The target is the N-acetyltransferase domain of amino-acid acetyltransferase from Neisseria meningitidis serogroup A / serotype 4A.

Target sequence: VSIRQAHSGDIPHIAALIRPLEEQGILLHRSREYLENHISEFSILEHDGNLYGCAALKTFAEADCGEIACLAVSPQAQDGGYGERLLAHIIDKARGIGISRLFALSTNTGEWFAERGFQTASEDELPETRRKDYRSNGRNSHILVRRLHR

Starting minibinder sequence: NKEKQKKLLEYFQKMSLENLKYEQKYVNKMKRKTIAYEVSGGGLDFIPGVSKKDIQRLLKKAIKEKEKELSQ

Here is the predicted structure of the unmutated complex.
């Protein structure tokens, strides 16, 4: 099992992974155009040439802020701890570029993130543009933050 | 409503013809009656749910415009 930077050749597989979650309303819909323009934000988890997971690190004008987004793991691999590995990878990447506050926004209670070092945060803690977006979209998710040391 | 549709049309108009057609195929097959688009990597980058019917109509419009532009 390895985690690496996504490339444009991965787009069909990333799309196949996330489309069922989009259909369920768990993830916002990300068109092929979006994935092409934002592929550098994505990391993928692969094993034996098969893609089993992905996650994105989003950045903001506030250089100390980031957001983990589009965290997805194949149903066939749910018991392998792949979500945790992807989270750890995104955290390491965030630290490497100077992020000290990593956000997650979840439509459920955010329990998975809370169990992994994230704490409930208010919308006022979000970077400005993300805060405006959150307010305009109905405040329909839980905001969590993990503060990164060093 | 009309503001959401205007923003989504503008997003589609920036797409290549290839990606517009790919999106059309996806939308035609999906079962949800509304779709919320992630359109950029930060800030005000989310277009709240628009009906499938309206999305299909907007995609047809954007495709027709792009095809006319390329056929000059």
């Amino acid at each position: 099992v390895s985690i690496r930077q996504a490339h444009s050749g991965d787009i069909p597989h990333i799309a196949a992974l996330i489309r069922p979650l989009e259909e369920q309303g768990i993830l916002l819909h990300r068109s092929r155009e979006y994935l092409e323009n934002h592929i550098s934000e994505f990391s993928i988890l692969e094993h034996d040439g098969n893609l089993y997971g992905c996650a994105a690190l989003k950045t903001f004008a506030e250089a100390d802020c980031g957001e983990i987004a589009c965290l997805a793991v194949s149903p066939q691999a749910q018991d392998g701890g792949y979500g945790e590995r992807l989270l750890a990878h995104i955290i390491d990447k965030a630290r490497g570029i100077g992020i000290s506050r990593l956000f997650a926004l979840s439509t459920n209670t955010g329990e998975w993130f809370a169990e992994r070092g994230f704490q409930t945060a208010s919308e006022d803690e979000l970077p400005e543009t993300r805060r405006k977006d959150y307010r305009s979209n109905g405040r329909n998710s839980h905001i969590l933050v993990r503060r990164l040391h060093r | 409503n009309k503001e959401k549709q205007k923003k989504l049309l503008e997003y589609f108009q920036k797409m290549s013809l290839e990606n517009l057609k790919y999106e059309q195929k996806y939308v035609n097959k999906m079962k949800r009656k509304t779709i919320a688009y992630e359109v950029s990597g930060g800030g005000l980058d989310f277009i709240p749910g628009v009906s499938k019917k309206d999305i299909q109509r907007l995609l047809k419009k954007a495709i027709k415009e792009k095809e006319k532009e390329l056929s000059q």

Every structure and every effect on binding described here is a computed prediction rather than a measurement.

## Mutant 1

The starting design is our first reference, the best design so far. E23N/Y37S/E38M replaces three binder residues touching target H29; E38 also forms a salt bridge with target K58. These swaps may render the binder far less potent at binding than the reference. No reliable bound pose emerges, so we cannot assign the damage to any one swap.

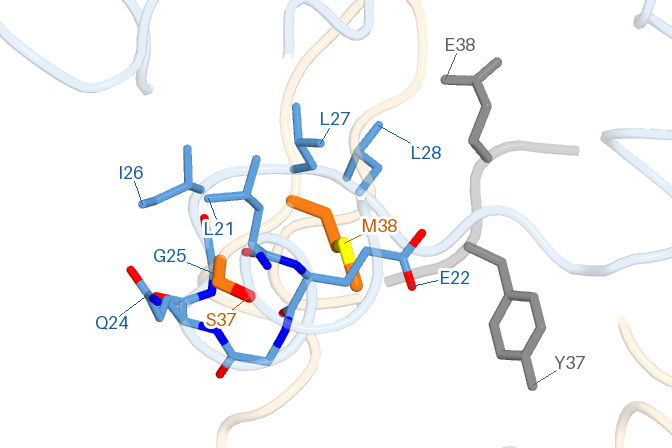
E38M and Y37S, overlaid on the reference pose near target residues L21 to L28, with old side chains gray, new ones orange and target residues blue. The close-ups each come from a single predicted structure, whose polar contacts are dashed; a bond that most other predictions lack is treated as absent in the text.

## Mutant 2

Y11F/N19H/F46V changes Y11, hydrogen-bonded to target S31; N19, hydrogen-bonded to target E33 and E36; and F46, resting against target D133 and N137. Compared with the reference, this mutant shows a predicted loss of affinity. F11 lacks the bonding hydroxyl, H19 bonds only to target E36, and V46 meets target L28 and N137. The missing hydrogen bonds may contribute.

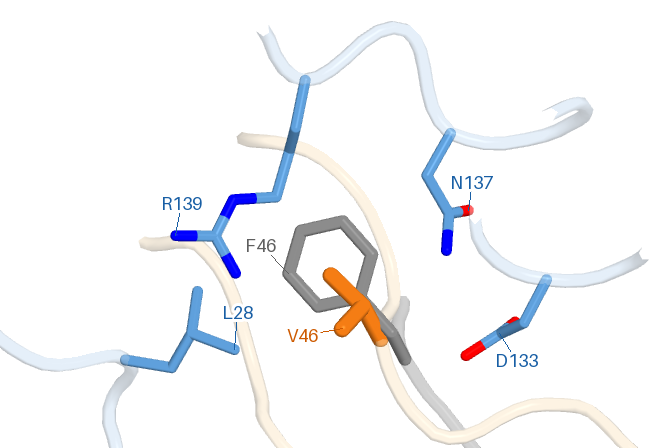
F46V beside target L28, D133 and N137.

## Mutant 3

L44F/F46Y alters two second-strand residues that lie against target D133. In this mutant, the binder's modelled hold is essentially unchanged. F44 reaches target K58, F60 and R130 as well, while Y46 touches target L28 and N137. Broader contact need not bring a benefit, and neither swap is kept.

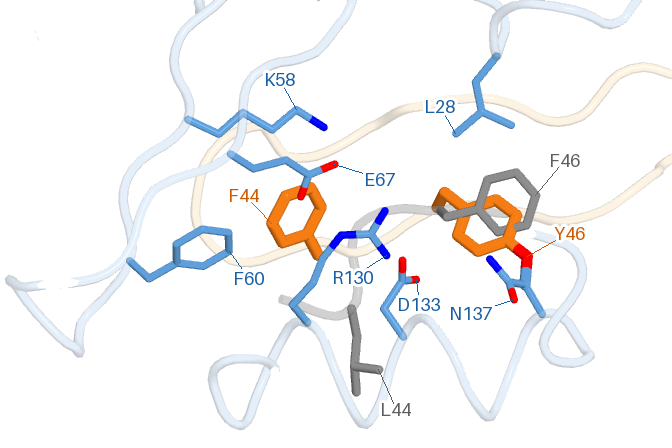
L44F and F46Y among target L28, K58, F60, R130, D133 and N137.

## Mutant 4

Y11L/N19S/L44K replaces the hydrogen-bond partners of target S31, E33 and E36, along with the leucine against target D133. The swaps may make the binder much less potent than the reference. L11 has no consistent contact, and S19 and K44 only graze the target. As in mutant 2, lost hydrogen bonds are a plausible cause.

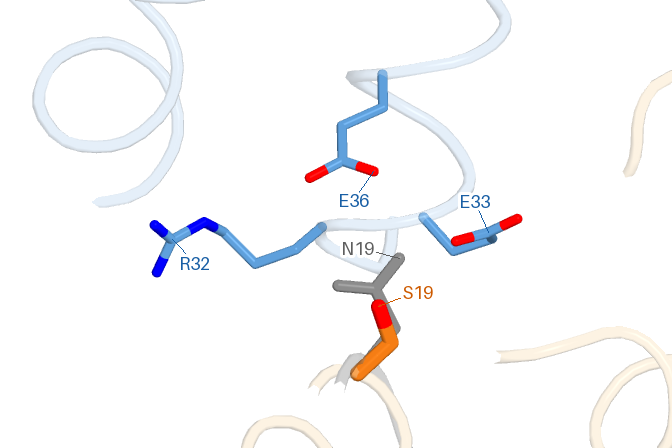
N19S near target R32, E33 and E36.

## Mutant 5

S16N/Y22M/I35M changes a loop serine that brushes target E33, a helix tyrosine against target R32, and a strand isoleucine against target H29. Against the reference, predicted affinity shows no real change. Each new residue keeps its predecessor's partner, suggesting tolerant positions. The starting design remains the reference.

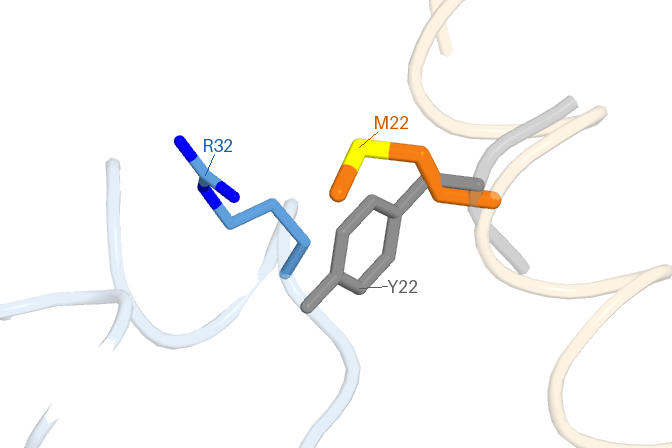
Y22M beside target R32.

## Mutant 6

I35M/G49K pairs the same swap beside target H29 with one at a second-strand glycine lacking any consistent contact. Here the binder's predicted hold is stronger, and this becomes the reference. M35 still meets target H29, and K49 finds no steady partner. Elsewhere, binder N19 gains a hydrogen bond to target R32, and binder E38 a salt bridge to target R30, so the benefit may be indirect.

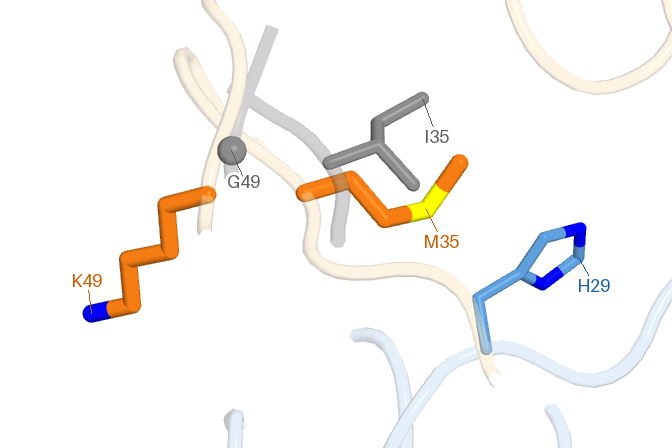
I35M and G49K, shown with target H29.

## Mutant 7

R32S/E38W replaces a loop arginine touching target E22 and E23, and the glutamate paired with target R30 and K58. The pair may leave the binder far less potent than the new reference. S32 bonds to the backbone of target E23. W38 retains the packing and backbone bond but cannot form salt bridges. Lost charge pairing, added bulk or the loop change could each matter.

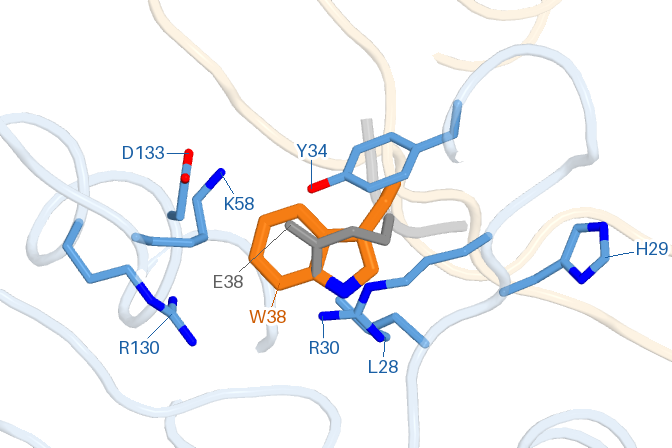
E38W among target L28, H29, R30, Y34 and K58.

## Mutant 8

M15K/E38V changes the loop methionine lying on target E33 and that same salt-bridging glutamate. Compared with the reference, the binder shows a large loss of predicted affinity. K15 gains a salt bridge to target E33 and a hydrogen bond to target S31. However, V38 has no salt bridges, and binder E18 and N19 lose polar links to target R32, losses that may outweigh the gains.

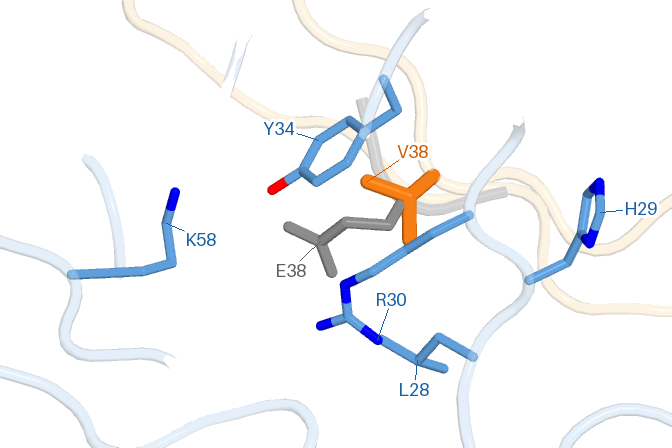
E38V with target L28, H29, R30, Y34 and K58.

## Mutant 9

E38V/S40N repeats the valine, now also replacing a serine hydrogen-bonded to target H38. The modelled hold is about the same, and the reference stays. V38 lies against target L28, H29, R30 and Y34 with its backbone bond intact, while N40 makes only glancing contact. Losing E38's charge is therefore tolerable in some settings. That casts suspicion on M15K in mutant 8, although S40N could be compensating here.

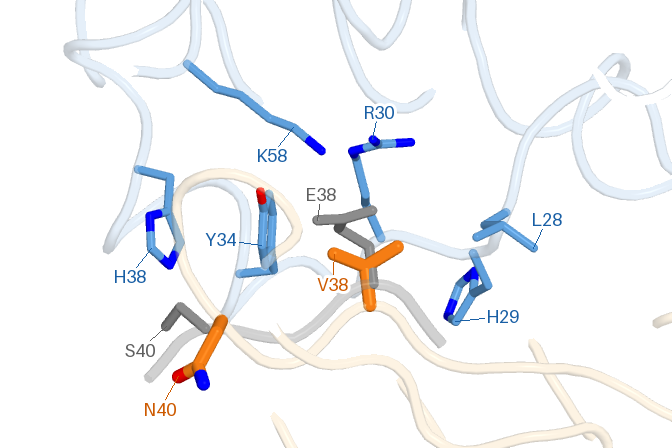
E38V and S40N near target H29, R30, Y34 and H38.

## Mutant 10

E23R/R32G/Y37R puts arginines at two positions touching target H29 and removes the loop side chain resting on target E23. These swaps may render the binder far less potent than the reference. It cannot be placed reliably on the target. Mutant 1 also changed binder E23 and Y37, hinting that the residues around this histidine help set the pose.

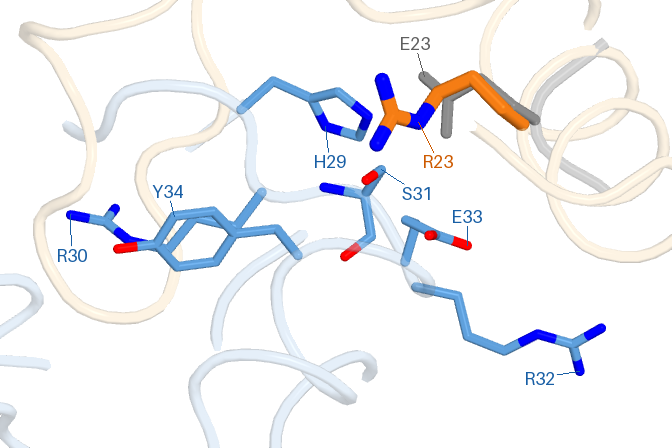
E23R overlaid on the reference pose, near target residues H29 to Y34.

## Mutant 11

V39I/P48V changes a valine that skims target Y34 and a proline against target N137. Relative to the reference, the binder shows a gain in predicted affinity, and both swaps carry forward. Neither new side chain makes much contact. Instead, binder K4 gains hydrogen bonds to target S136 and N137, and binder Y11 to the backbone of target Y34, while some contacts with target R32 and E33 disappear. The binder may be settling differently.

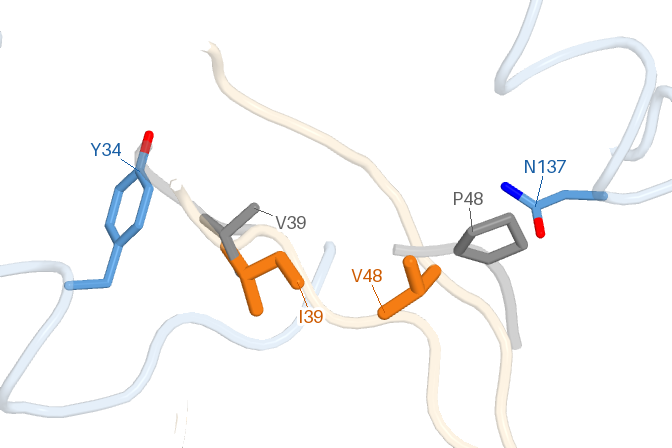
V39I and P48V with target Y34 and N137, the previous binder overlaid on the new pose.

## Mutant 12

N19Y/Y37S replaces the asparagine bonded to target E33 and E36 and the tyrosine against target H29. In this mutant, the predicted hold is far weaker. With no dependable pose, we can only guess that position 19 becomes crowded or that target H29 loses useful aromatic packing.

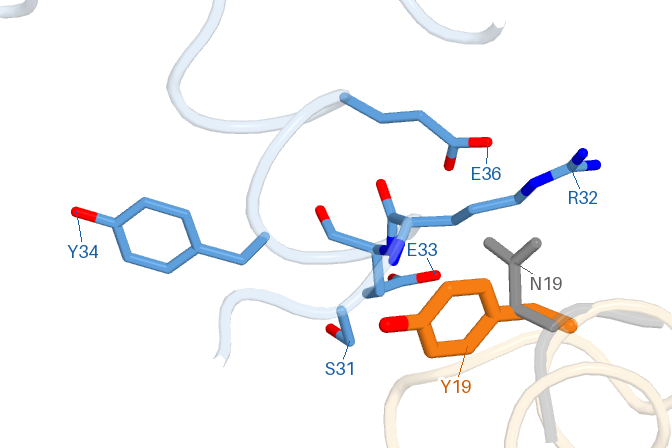
N19Y overlaid on the reference pose, near target R32, E33 and E36.

## Mutant 13

E38L/D45V removes two acids: E38 now pairs with target R30, K58 and R130, while D45 pairs with target K58 and hydrogen-bonds to target H38. The swaps may make the binder much less potent than the reference. L38 keeps most packing and the backbone bond, but V45 makes only faint contact. Hydrophobic side chains probably serve this basic patch poorly once both acids are gone.

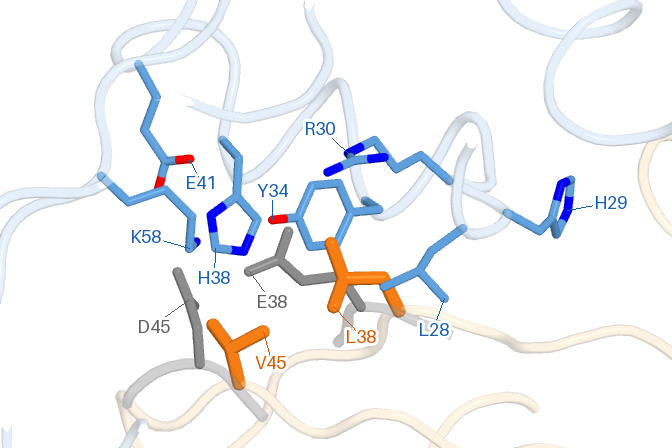
E38L and D45V near target R30, Y34, H38 and K58.

## Mutant 14

K14N/Y22E/A36G alters a lysine grazing target E33, the tyrosine on target R32, and an alanine bonded backbone to backbone with target H29. Compared with the reference, this mutant gains predicted affinity and takes its place. All three contacts persist, and binder E23 now also rests against target S31. Glutamate could suit the positive charge of target R32, but no salt bridge appears, and the contacts do not clearly explain the gain.

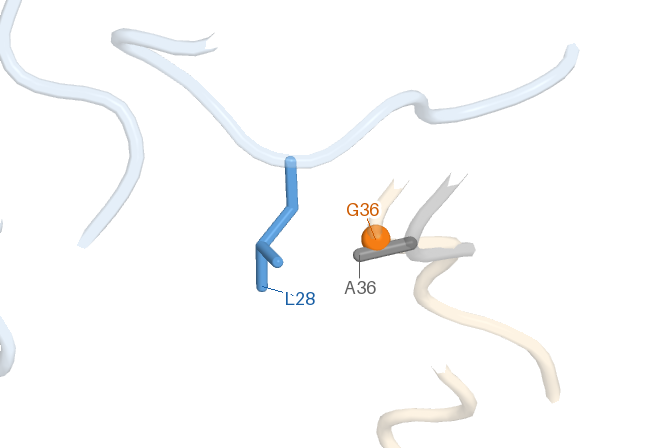
A36G beside target L28.

## Mutant 15

Y37K/E38R/I47E changes the tyrosine on target H29, the glutamate in the basic patch, and an isoleucine against target L28, R130 and D133. The binder's modelled hold is much weaker. K37 scarcely reaches target H29. R38 finds a salt bridge to target E67 but sits near target R30 and R130, while E47 approaches target D133. Repulsion between like charges probably contributes.

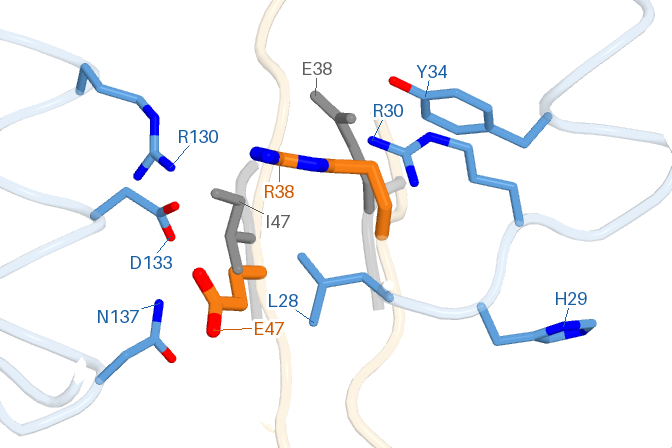
E38R and I47E among target L28, R30, R130, D133 and N137.

## Mutant 16

E23Y/Y26L/I47E replaces two helix residues touching target H29, with Y26 also reaching target R19 and E23, and repeats the isoleucine swap beside target D133. Together they may leave the binder far less potent than the reference. No trustworthy pose remains to explain why, as with every mutant that changes binder E23.

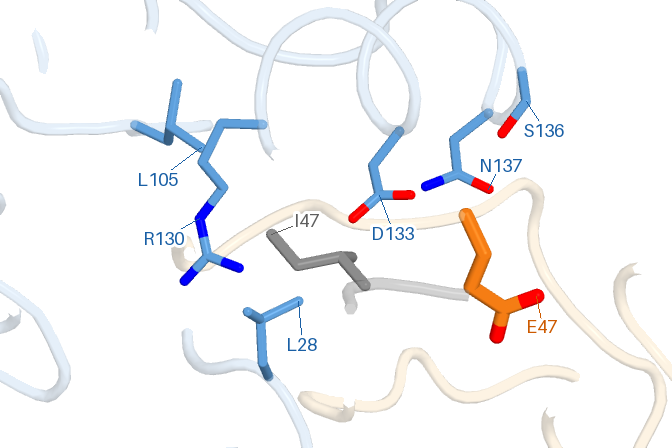
I47E overlaid on the reference pose, near target L28, R130, D133 and N137.

## Mutant 17

D45E/I47E lengthens the acid bound to target H38 and K58 and again replaces the isoleucine against target L28, R130 and D133. Against the reference, computed affinity falls sharply. E45 loses both bonds, and E47 retains only its contact with target L28. Keeping the charge at position 45 does not preserve its interactions here, perhaps because either swap displaces the strand.

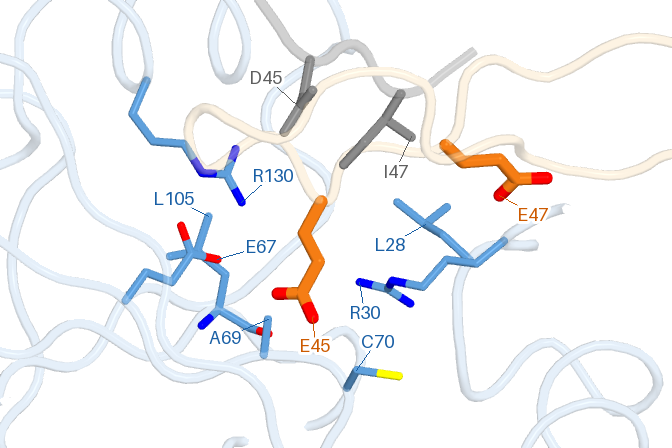
D45E and I47E near target L28, R30 and R130, the reference overlaid on the new pose.

## Mutant 18

K7L/E38R/D45G changes a lysine that brushes target D133 and both acids paired with target K58. In this mutant, the predicted hold is far weaker. L7 has no lasting contact, G45 only skims target D133, and R38 lies near target R30, K58 and R130. Attraction at the basic patch has probably turned into repulsion.

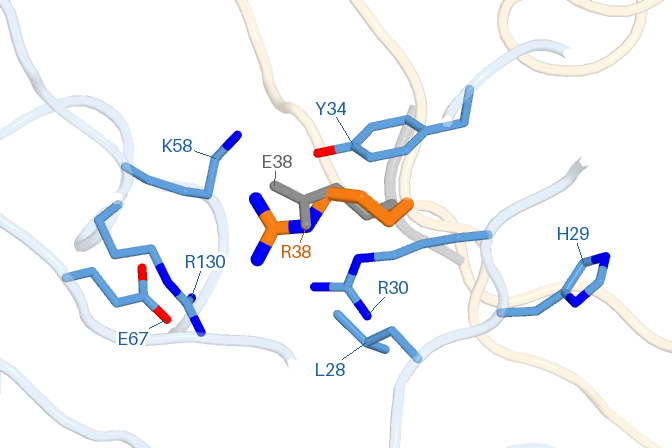
E38R among target R30, Y34, K58, E67 and R130.

## What the target wants from a binder

The best design is mutant 14, which carries K14N/Y22E/I35M/A36G/V39I/P48V/G49K. It has a confidently modelled interface and is predicted to bind far better than the start.

Final sequence: NKEKQKKLLEYFQNMSLENLKEEQKYVNKMKRKTMGYEISGGGLDFIVKVSKKDIQRLLKKAIKEKEKELSQ

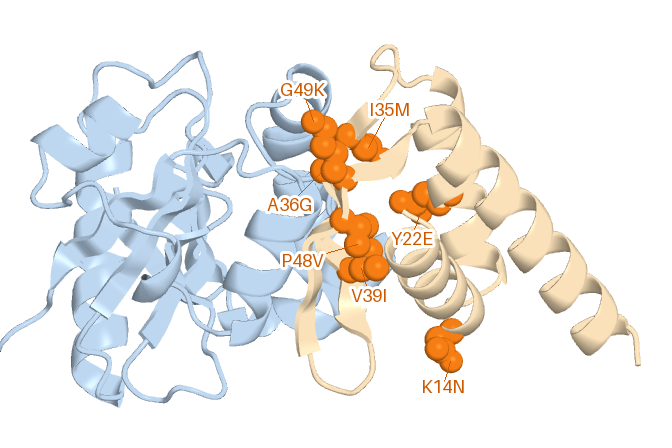
The final complex, with the target pale blue, the binder pale orange and side chains that differ from the start as orange spheres.

The predictions favor surrounding target H29 with binder E23, Y26, M35 and Y37, while positions 36 and 38 bond to its backbone. Keep a hydrogen-bonding glutamate at 23 and an aromatic ring at 37: every mutant changing either fares much worse, although neither is changed alone.

They also favor acids at binder positions 38 and 45, facing the basic patch of target R30, K58 and R130, and a hydrophobic residue at 47 against target L28. Valine at 38 is tolerated in one setting. Binder Y11 and N19 supply hydrogen bonds to target S31, E33 and E36 that appear worth preserving.

The predictions argue against arginine at 38, glutamate at 47, and removing both acids together. The gains come from combinations of swaps at lightly engaged or tolerant positions, which leave the central contacts intact.